Mutating a helical minibinder against L-rhamnose mutarotase

The starting design is a 74-residue minibinder that lays two helices against its target, an L-rhamnose mutarotase from Actinomycetes.

Target sequence: MTGIVRTARRTRVRPGMAEIYARVHARLPEAVFESLRDAGILSWRIWSIGDELFHVIESTPETEAALERLREIGPVDPEWAALISTLVFEGPGDNELLTPVWGMDTETQWGGEG

Starting binder sequence: NSSSSSEETIEFYYEIFMELLDHFEEGGDLSEDELERYERAFERFLRRLEASGIEDRAERFKEELERFRRRRRN

Modelled complex:
């Protein structure tokens, strides 16, 4: 599909924090949601198993630059950002871009990103 | 309104941070970097509680945070 960037990422929470993470993230502040939407996030889903989180994100090609600019300004909601930071694992390889293998929709299939 | 209420959000965060303090007191090794990050987040939230005027929550949280700090020093 033209103009949509799809990525998948694996991140981690600190051991034992997956349930708390789910509760906290279910309460994402409206301003944070709005900032992501305005940056060009079209959809974002998160799944968990154990202490691993798997993200599938669809966005515009401009979204990466927009998010980088937002990071330079600072968190939109410092309280939520501080809370979330106690739950996530931060270290080398903690935000791993996943290699696409295969996809399909109602019209076609493809290898890789498509 | 109710999902975006400042008081409702503070009560939710209080519950979560209290769970975290209990979790770390029960065990689990934390790296020095993790301890610093956690302590900064806890201190930020304590200041938020104090500014909000919810004295019983602020007093209780301060007691638990000081207990966490004592364990860290040992």
């Amino acid at each position: 599909m033209t103009g949509i960037v799809r990525t998948a990422r694996r991140t981690r929470v600190r051991p034992g924090m997956a349930e708390i993470y789910a509760r906290v993230h279910a309460r994402l502040p409206e301003a944070v949601f709005e900032s992501l939407r305005d940056a060009g996030i079209l959809s974002w889903r998160i799944w968990s198993i154990g202490d691993e989180l798997f993200h599938v994100i669809e966005s515009t090609p401009e979204t990466e630059a927009a998010l980088e600019r937002l990071r330079e300004i600072g968190p939109v909601d410092p309280e939520w950002a501080a809370l979330i930071s106690t739950l996530v694992f931060e270290g080398p390889g903690d935000n791993e871009l996943l290699t696409p293998v295969w996809g399909m929709d109602t019209e076609t299939q493809w290898g890789g990103e498509g | 309104n109710s999902s975006s209420s400042s008081e409702e959000t503070i009560e939710f965060y209080y519950e979560i941070f209290m769970e975290l303090l209990d979790h770390f007191e029960e065990g689990g090794d934390l790296s020095e970097d993790e301890l610093e990050r956690y302590e900064r987040a806890f201190e930020r939230f304590l200041r938020r509680l104090e500014a909000s005027g919810i004295e019983d929550r602020a007093e209780r949280f301060k007691e638990e945070l000081e207990r966490f700090r004592r364990r860290r020093r040992n």

Residues belong to the binder unless they are marked as the target's. On helix 1, Phe12, Tyr13, Ile16, Phe17, Leu20, His23 and Phe24 cover a largely nonpolar surface that includes target Met17, Ile20, Val24, Leu83 and Leu87. Glu19 pairs with target Arg23 but also lies near the like charge of target Glu19. Helix 2 sets Tyr38 against target Arg14 and Thr86, and Ala41 against target Ala82, while its Glu34, Arg37 and Arg48 form salt bridges with target Arg14, Glu90 and Glu79, respectively.

All structures, and all judgments of whether binding improves, weakens or holds, are computed rather than measured. Each round mutates the best design so far, called the template, and is compared with it.

Round 1. With Leu20Val, Arg37Lys and Arg44Ala, the predicted affinity stays about where it was. The shorter Val20 only grazes the surface where leucine met target Met17 and Leu87, and Lys37 lacks the salt bridge to target Glu90. Arg44 had little contact to lose. Possibly in compensation, His23 reaches target Gly16 and the two chains' Glu19 side chains move apart. The starting design remains the template.

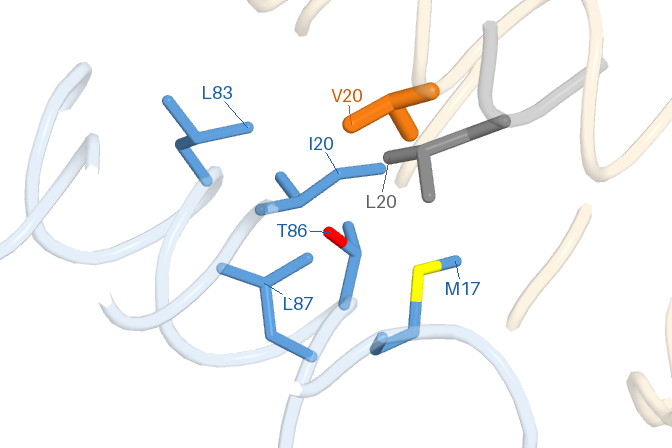
Leu20Val, with the old side chain in gray, the new one in orange, and target Met17, Ile20, Leu83, Thr86 and Leu87 in blue. Here and below, any dashes link polar atoms that lie close in one sampled model; some don't hold up in repeat predictions, and the text doesn't count them.

Round 2. The variant carrying Phe17Ser, Glu19Asp and Glu34Asp is predicted to sink below the template in affinity. It cannot be placed reliably on the target, so its contacts are unknown. Serine removes the ring that covered target Leu83, and the shorter aspartates may reach target Arg23 and Arg14 less easily. Any of these could contribute, and all are discarded.

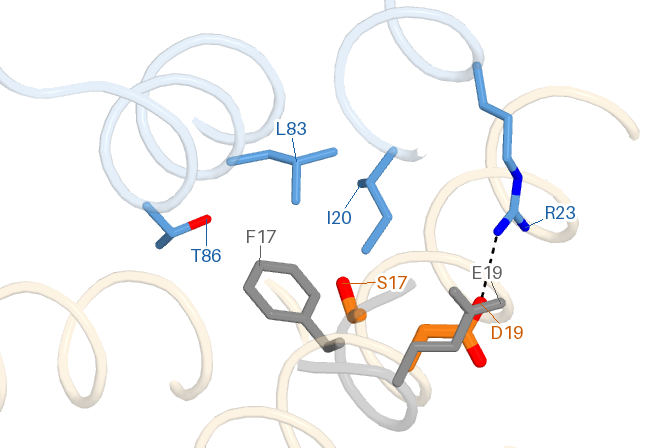
Glu19Asp and Phe17Ser, with target Ile20, Arg23, Leu83 and Thr86.

Round 3. For Tyr13Val, Phe17Lys and Arg37Tyr, binding is expected to hold. The binder shifts its pose, with Val13 still against target Glu79 and Leu83 and Lys17 hydrogen bonding to target Thr86. Tyr37 trades the salt bridge for packing against target Arg14 and Thr86 and hydrogen bonds to the backbone of target Ser85 and Thr86. Meanwhile Ile16 leaves target Ile20, and His23 leaves target Met17. Gains and losses appear to cancel, and the template stands.

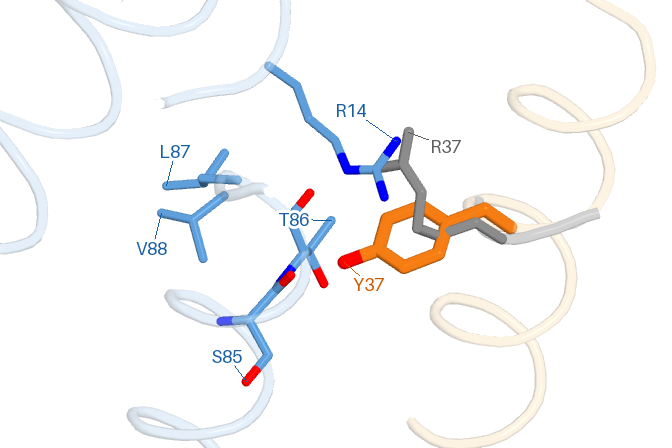
Arg37Tyr near target Arg14, Ser85 and Thr86, with the old binder laid onto the new pose.

Round 4. For Phe12Met, Ile16Val and Phe17Met, the prediction in brief is weaker binding. No dependable pose emerges. In the template these positions cover target Ile20, Val24, Arg27 and Leu83, so exchanging two rigid rings for flexible chains and trimming the isoleucine plausibly loosens the fit, even though all three remain nonpolar. None is kept.

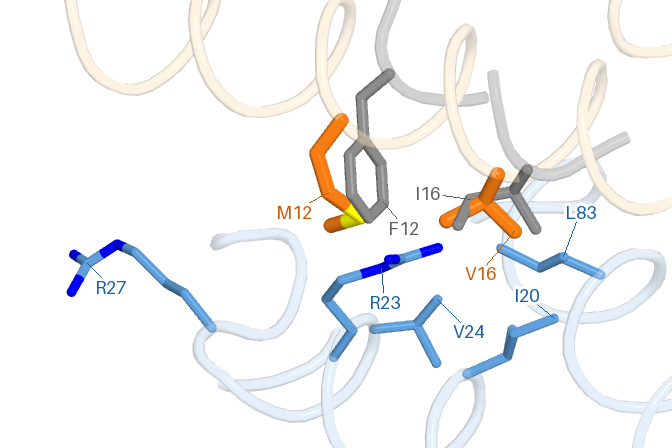
Ile16Val and Phe12Met, with target Ile20, Val24, Arg27 and Leu83.

Round 5. Placed in the template, Phe17Tyr, Arg37Lys and Asn74Gln seem strongly favorable to predicted binding. Tyr17 keeps a ring on target Leu83. Lys37 preserves the salt bridge to target Glu90 and adds a hydrogen bond to the backbone of target Ser85. Gln74 makes no lasting contact, and Ala41 eases away from target Ala82. The lysine is a tempting explanation, but it made neither bond in round 1, so the credit belongs to the set. This variant becomes the template.

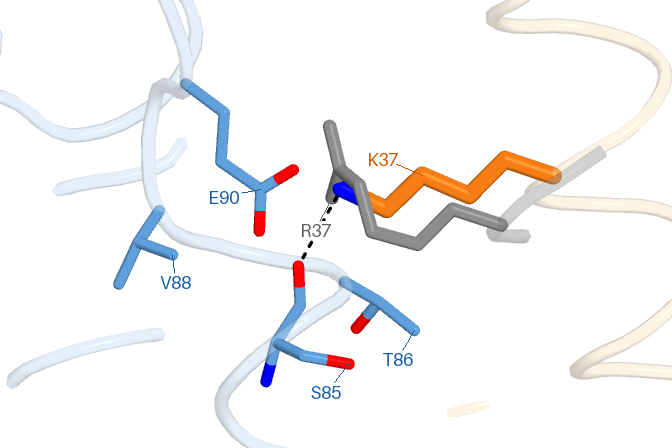
Arg37Lys, with target Ser85, Thr86, Val88 and Glu90.

Round 6. With Ser5Glu and Lys37Gln, the computed affinity falls. Position 5 has no steady partner before or after. Neutral Gln37 merely brushes target Ser85 and Glu90, and the loss of both lysine bonds is a likely cause. Phe12 and Tyr13 also lose target Val24 and Glu79, respectively, although Ala41 and Arg44 gain some packing. Both mutations are dropped.

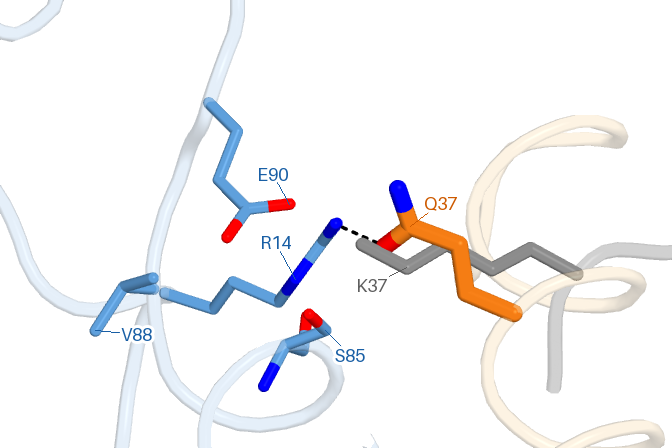
Lys37Gln, with target Arg14, Ser85, Val88 and Glu90.

Round 7. The variant with Thr9Arg and Tyr38Phe probably rises above the template in modelled affinity. Where threonine had no stable contact, the long, positive Arg9 forms salt bridges with target Asp77 and Glu79. Phe38 gives up the tyrosine's hydrogen bonds but still rests against target Arg14 and Thr86. The new charge pairing is the more evident explanation, though it is not tested alone. Both mutations are carried forward.

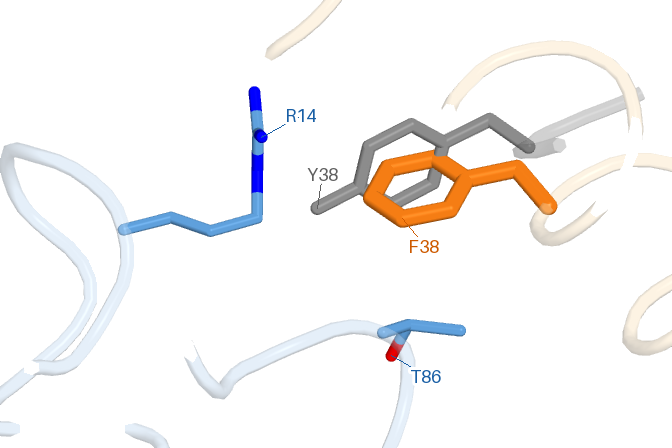
Tyr38Phe, with target Arg14 and Thr86.

Round 8. For Ser2Ile, Tyr13Phe and Leu20Val, the expectation is that binding holds. Phe13 meets target Glu79, Trp80 and Leu83 just as the template's tyrosine does, suggesting that the hydroxyl is dispensable. Val20 keeps target Met17 but loses target Leu87, and Ile2 finds no partner. Small gains at His23 and Phe24 accompany losses at Phe12 and Lys37. The template is unchanged.

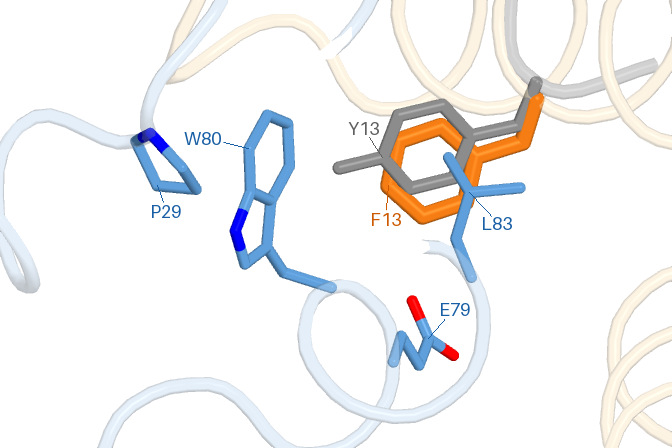
Tyr13Phe, with target Pro29, Glu79, Trp80 and Leu83.

Round 9. The forecast for Tyr13Ile, Ile16Trp and Tyr17Val is much weaker binding. All three template residues touch target Leu83, and Tyr17 by now also hydrogen bonds to its backbone. The variant has no trustworthy pose, so one can only infer that tryptophan crowds the space at position 16, or that losing the flanking rings undermines the packing. The mutations are discarded.

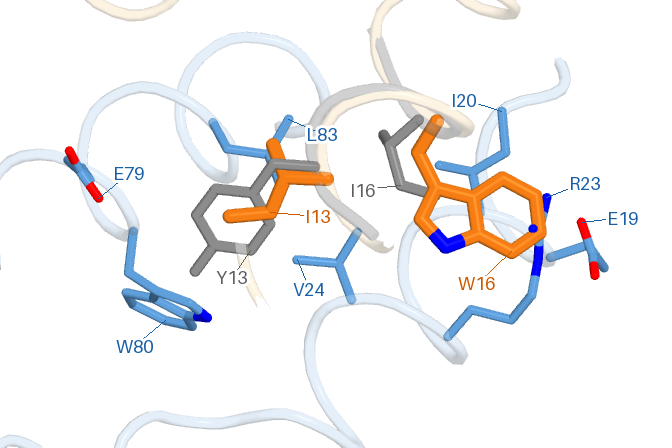
Ile16Trp and Tyr13Ile laid onto the earlier design's pose, with target Ile20, Val24, Glu79, Trp80 and Leu83.

Round 10. Introducing Phe12Tyr, His23Tyr and Arg44Met appears unfavorable to computed binding. Tyr12 and Tyr23 hydrogen bond to the backbone of target Arg23 and Pro15, respectively, and Met44 lies against target Pro78, Glu79 and Ala82. However, position 12 loses target Val24, Tyr13 loses target Trp80, and Lys37 loses its bond to target Ser85. The new contacts may be worth less than those they displace, and the template is retained.

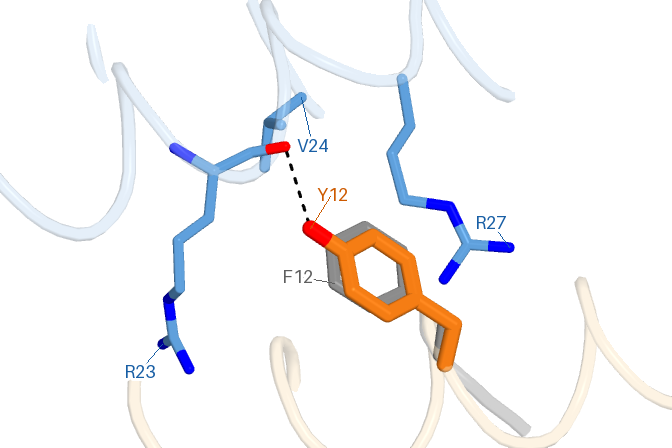
Phe12Tyr, with target Arg23, Val24 and Arg27.

Round 11. With Ile16Ala, Leu20Phe and Lys37Leu, the predicted affinity falls sharply. Ala16 still touches target Leu83 but no longer reaches target Ile20 or Val24. Phe20 keeps target Met17 and exchanges target Leu87 for Thr86, while nonpolar Leu37 forfeits the bonds to target Ser85 and Glu90. Thinner central packing and a missing salt bridge probably outweigh new contacts at Glu19 and His23. Nothing is carried forward.

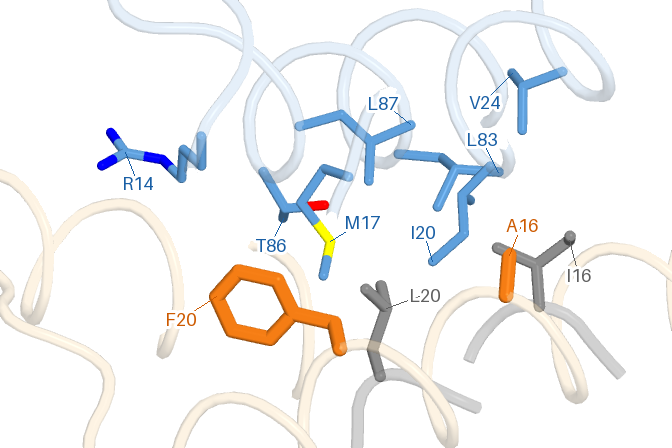
Leu20Phe and Ile16Ala, with target Met17, Ile20, Val24, Leu83, Thr86 and Leu87.

Round 12. The variant with Arg9Ala and Leu30Tyr probably sinks below the template in computed affinity. Ala9 cannot pair with target Asp77 and Glu79, and nearby Phe12 and Tyr13 lose some packing. Loop position 30 only skims target Arg14 with either side chain. Together with round 7, this points to a useful role for Arg9, which stays in the unchanged template.

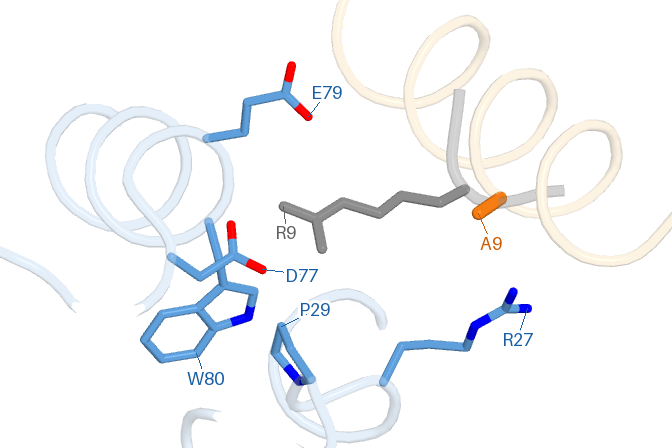
Arg9Ala, with target Asp77, Glu79 and Trp80.

Round 13. For Tyr13Phe, Glu34Asp and Arg44Ala, binding is expected to stay level. Phe13 again reproduces the tyrosine's packing, Asp34 maintains the salt bridge to target Arg14, and Ala44 gives up only glancing contacts. The tolerance of Asp34 here suggests that the trouble in round 2 lay more with positions 17 or 19. The template stands.

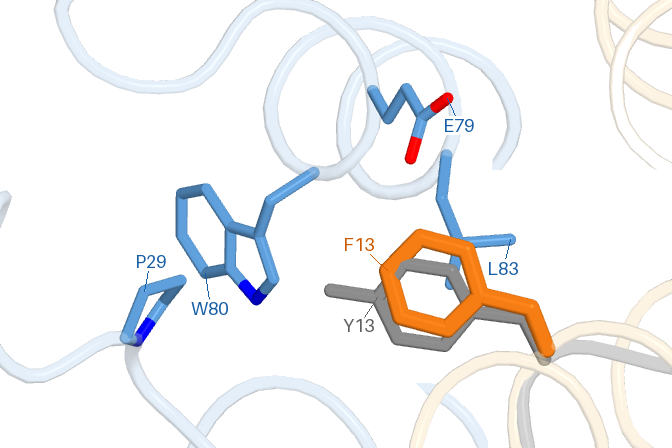
Tyr13Phe among target Pro29, Glu79, Trp80 and Leu83.

Round 14. For Arg9Lys, Phe12Met and Asp29Glu, the prediction is far weaker binding. Lys9 retains the salt bridges, and Glu29 loses only a faint contact with target Arg14. Met12 keeps target Val24 but leaves target Arg23 and Arg27, whose long side chains can lie along an aromatic ring. Ile16 also loses target Ile20, and Lys37 its bond to target Ser85. Phe12Met, shared with round 4, is the leading suspect, although never isolated. All three are dropped.

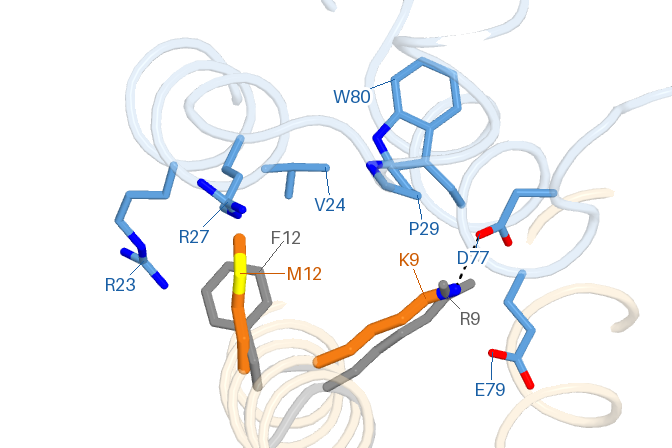
Arg9Lys and Phe12Met, with target Arg23, Val24, Arg27, Asp77 and Glu79.

Round 15. In the template, Tyr13Phe, Leu20Ile and Ala41Ile seem favorable to modelled binding. Phe13 and Ile20 keep their predecessors' partners, while the larger Ile41 settles against target Ala82 and Thr86, which alanine scarcely reached. His23 and Phe24 gain contacts along target Pro15 to Met17, though Phe12 leaves the target arginines and Lys37 loses its backbone bond. Filling the gap at position 41 is a plausible source of the gain, but the mutations come together. All three enter the template.

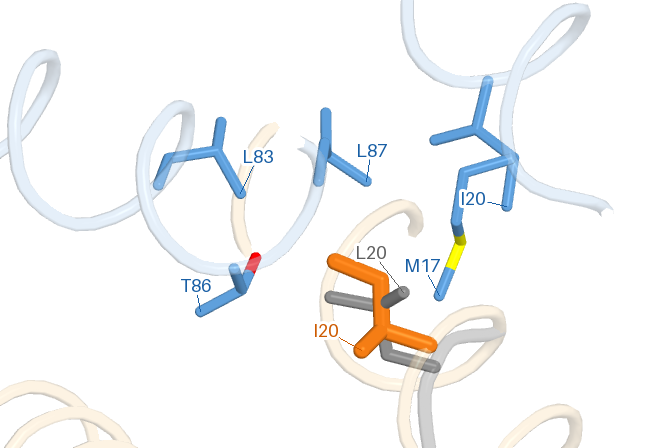
Leu20Ile, with target Met17, Ile20, Leu83, Thr86 and Leu87.

Round 16. With Ser4Pro, Asp29Glu and Ser52Ala, the predicted affinity remains about the same. Positions 4 and 52 make no sustained contact in either form. Position 29 loses the backbone hydrogen bond to target Arg14 present in this template, and Arg48 loses its packing against target Glu79, apparently at little cost. These mutations are not adopted.

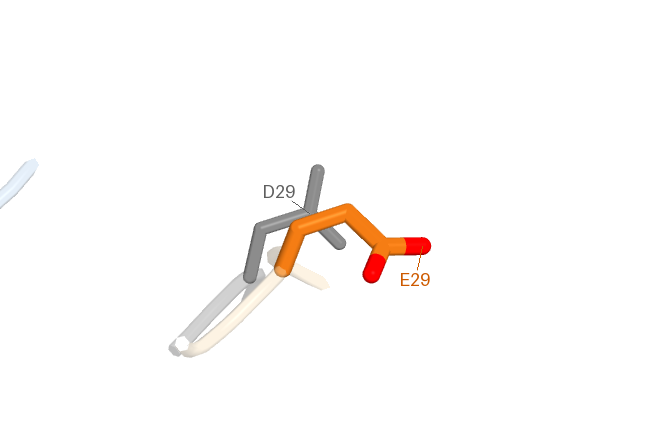
Asp29Glu, with no target residue close enough to be drawn.

The best design overall is that of round 15, which has a confidently modelled interface and is predicted to bind far better than the start. It carries Thr9Arg, Tyr13Phe, Phe17Tyr, Leu20Ile, Arg37Lys, Tyr38Phe, Ala41Ile and Asn74Gln.

Final binder sequence: NSSSSSEERIEFFYEIYMEILDHFEEGGDLSEDELEKFERIFERFLRRLEASGIEDRAERFKEELERFRRRRRQ

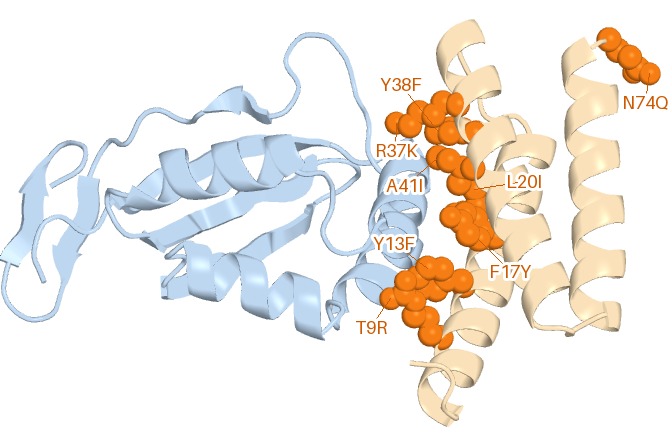
The final complex, with the target in pale blue, the binder in pale orange and side chains that differ from the start as orange spheres.

Against this target, the predictions favor a closely fitted, largely nonpolar face on helix 1. It has Phe12 on target Val24, Ile16 among target Ile20, Val24 and Leu83, and Tyr17 over target Leu83. Position 13 accepts either phenylalanine or tyrosine beside target Trp80, and position 20 suits a branched aliphatic side chain, which joins His23 and Phe24 around target Met17. On helix 2, the favored design has a ring at 38 against target Arg14 and Thr86, and isoleucine at 41 against target Ala82 and Thr86.

Around this core, the predictions favor complementary charges: arginine at 9 for target Asp77 and Glu79, and lysine at 37 for target Glu90. Acids at 19 and 34 remain paired with target Arg23 and Arg14, and Arg48 with target Glu79.

The changes to avoid are methionine or tyrosine at 12, a smaller or much larger residue at 16, serine, valine or methionine at 17, and removal of the charge from Arg9 or Lys37. Each was tried only alongside other mutations, so these cautions are inferences from combinations predicted to bind more weakly.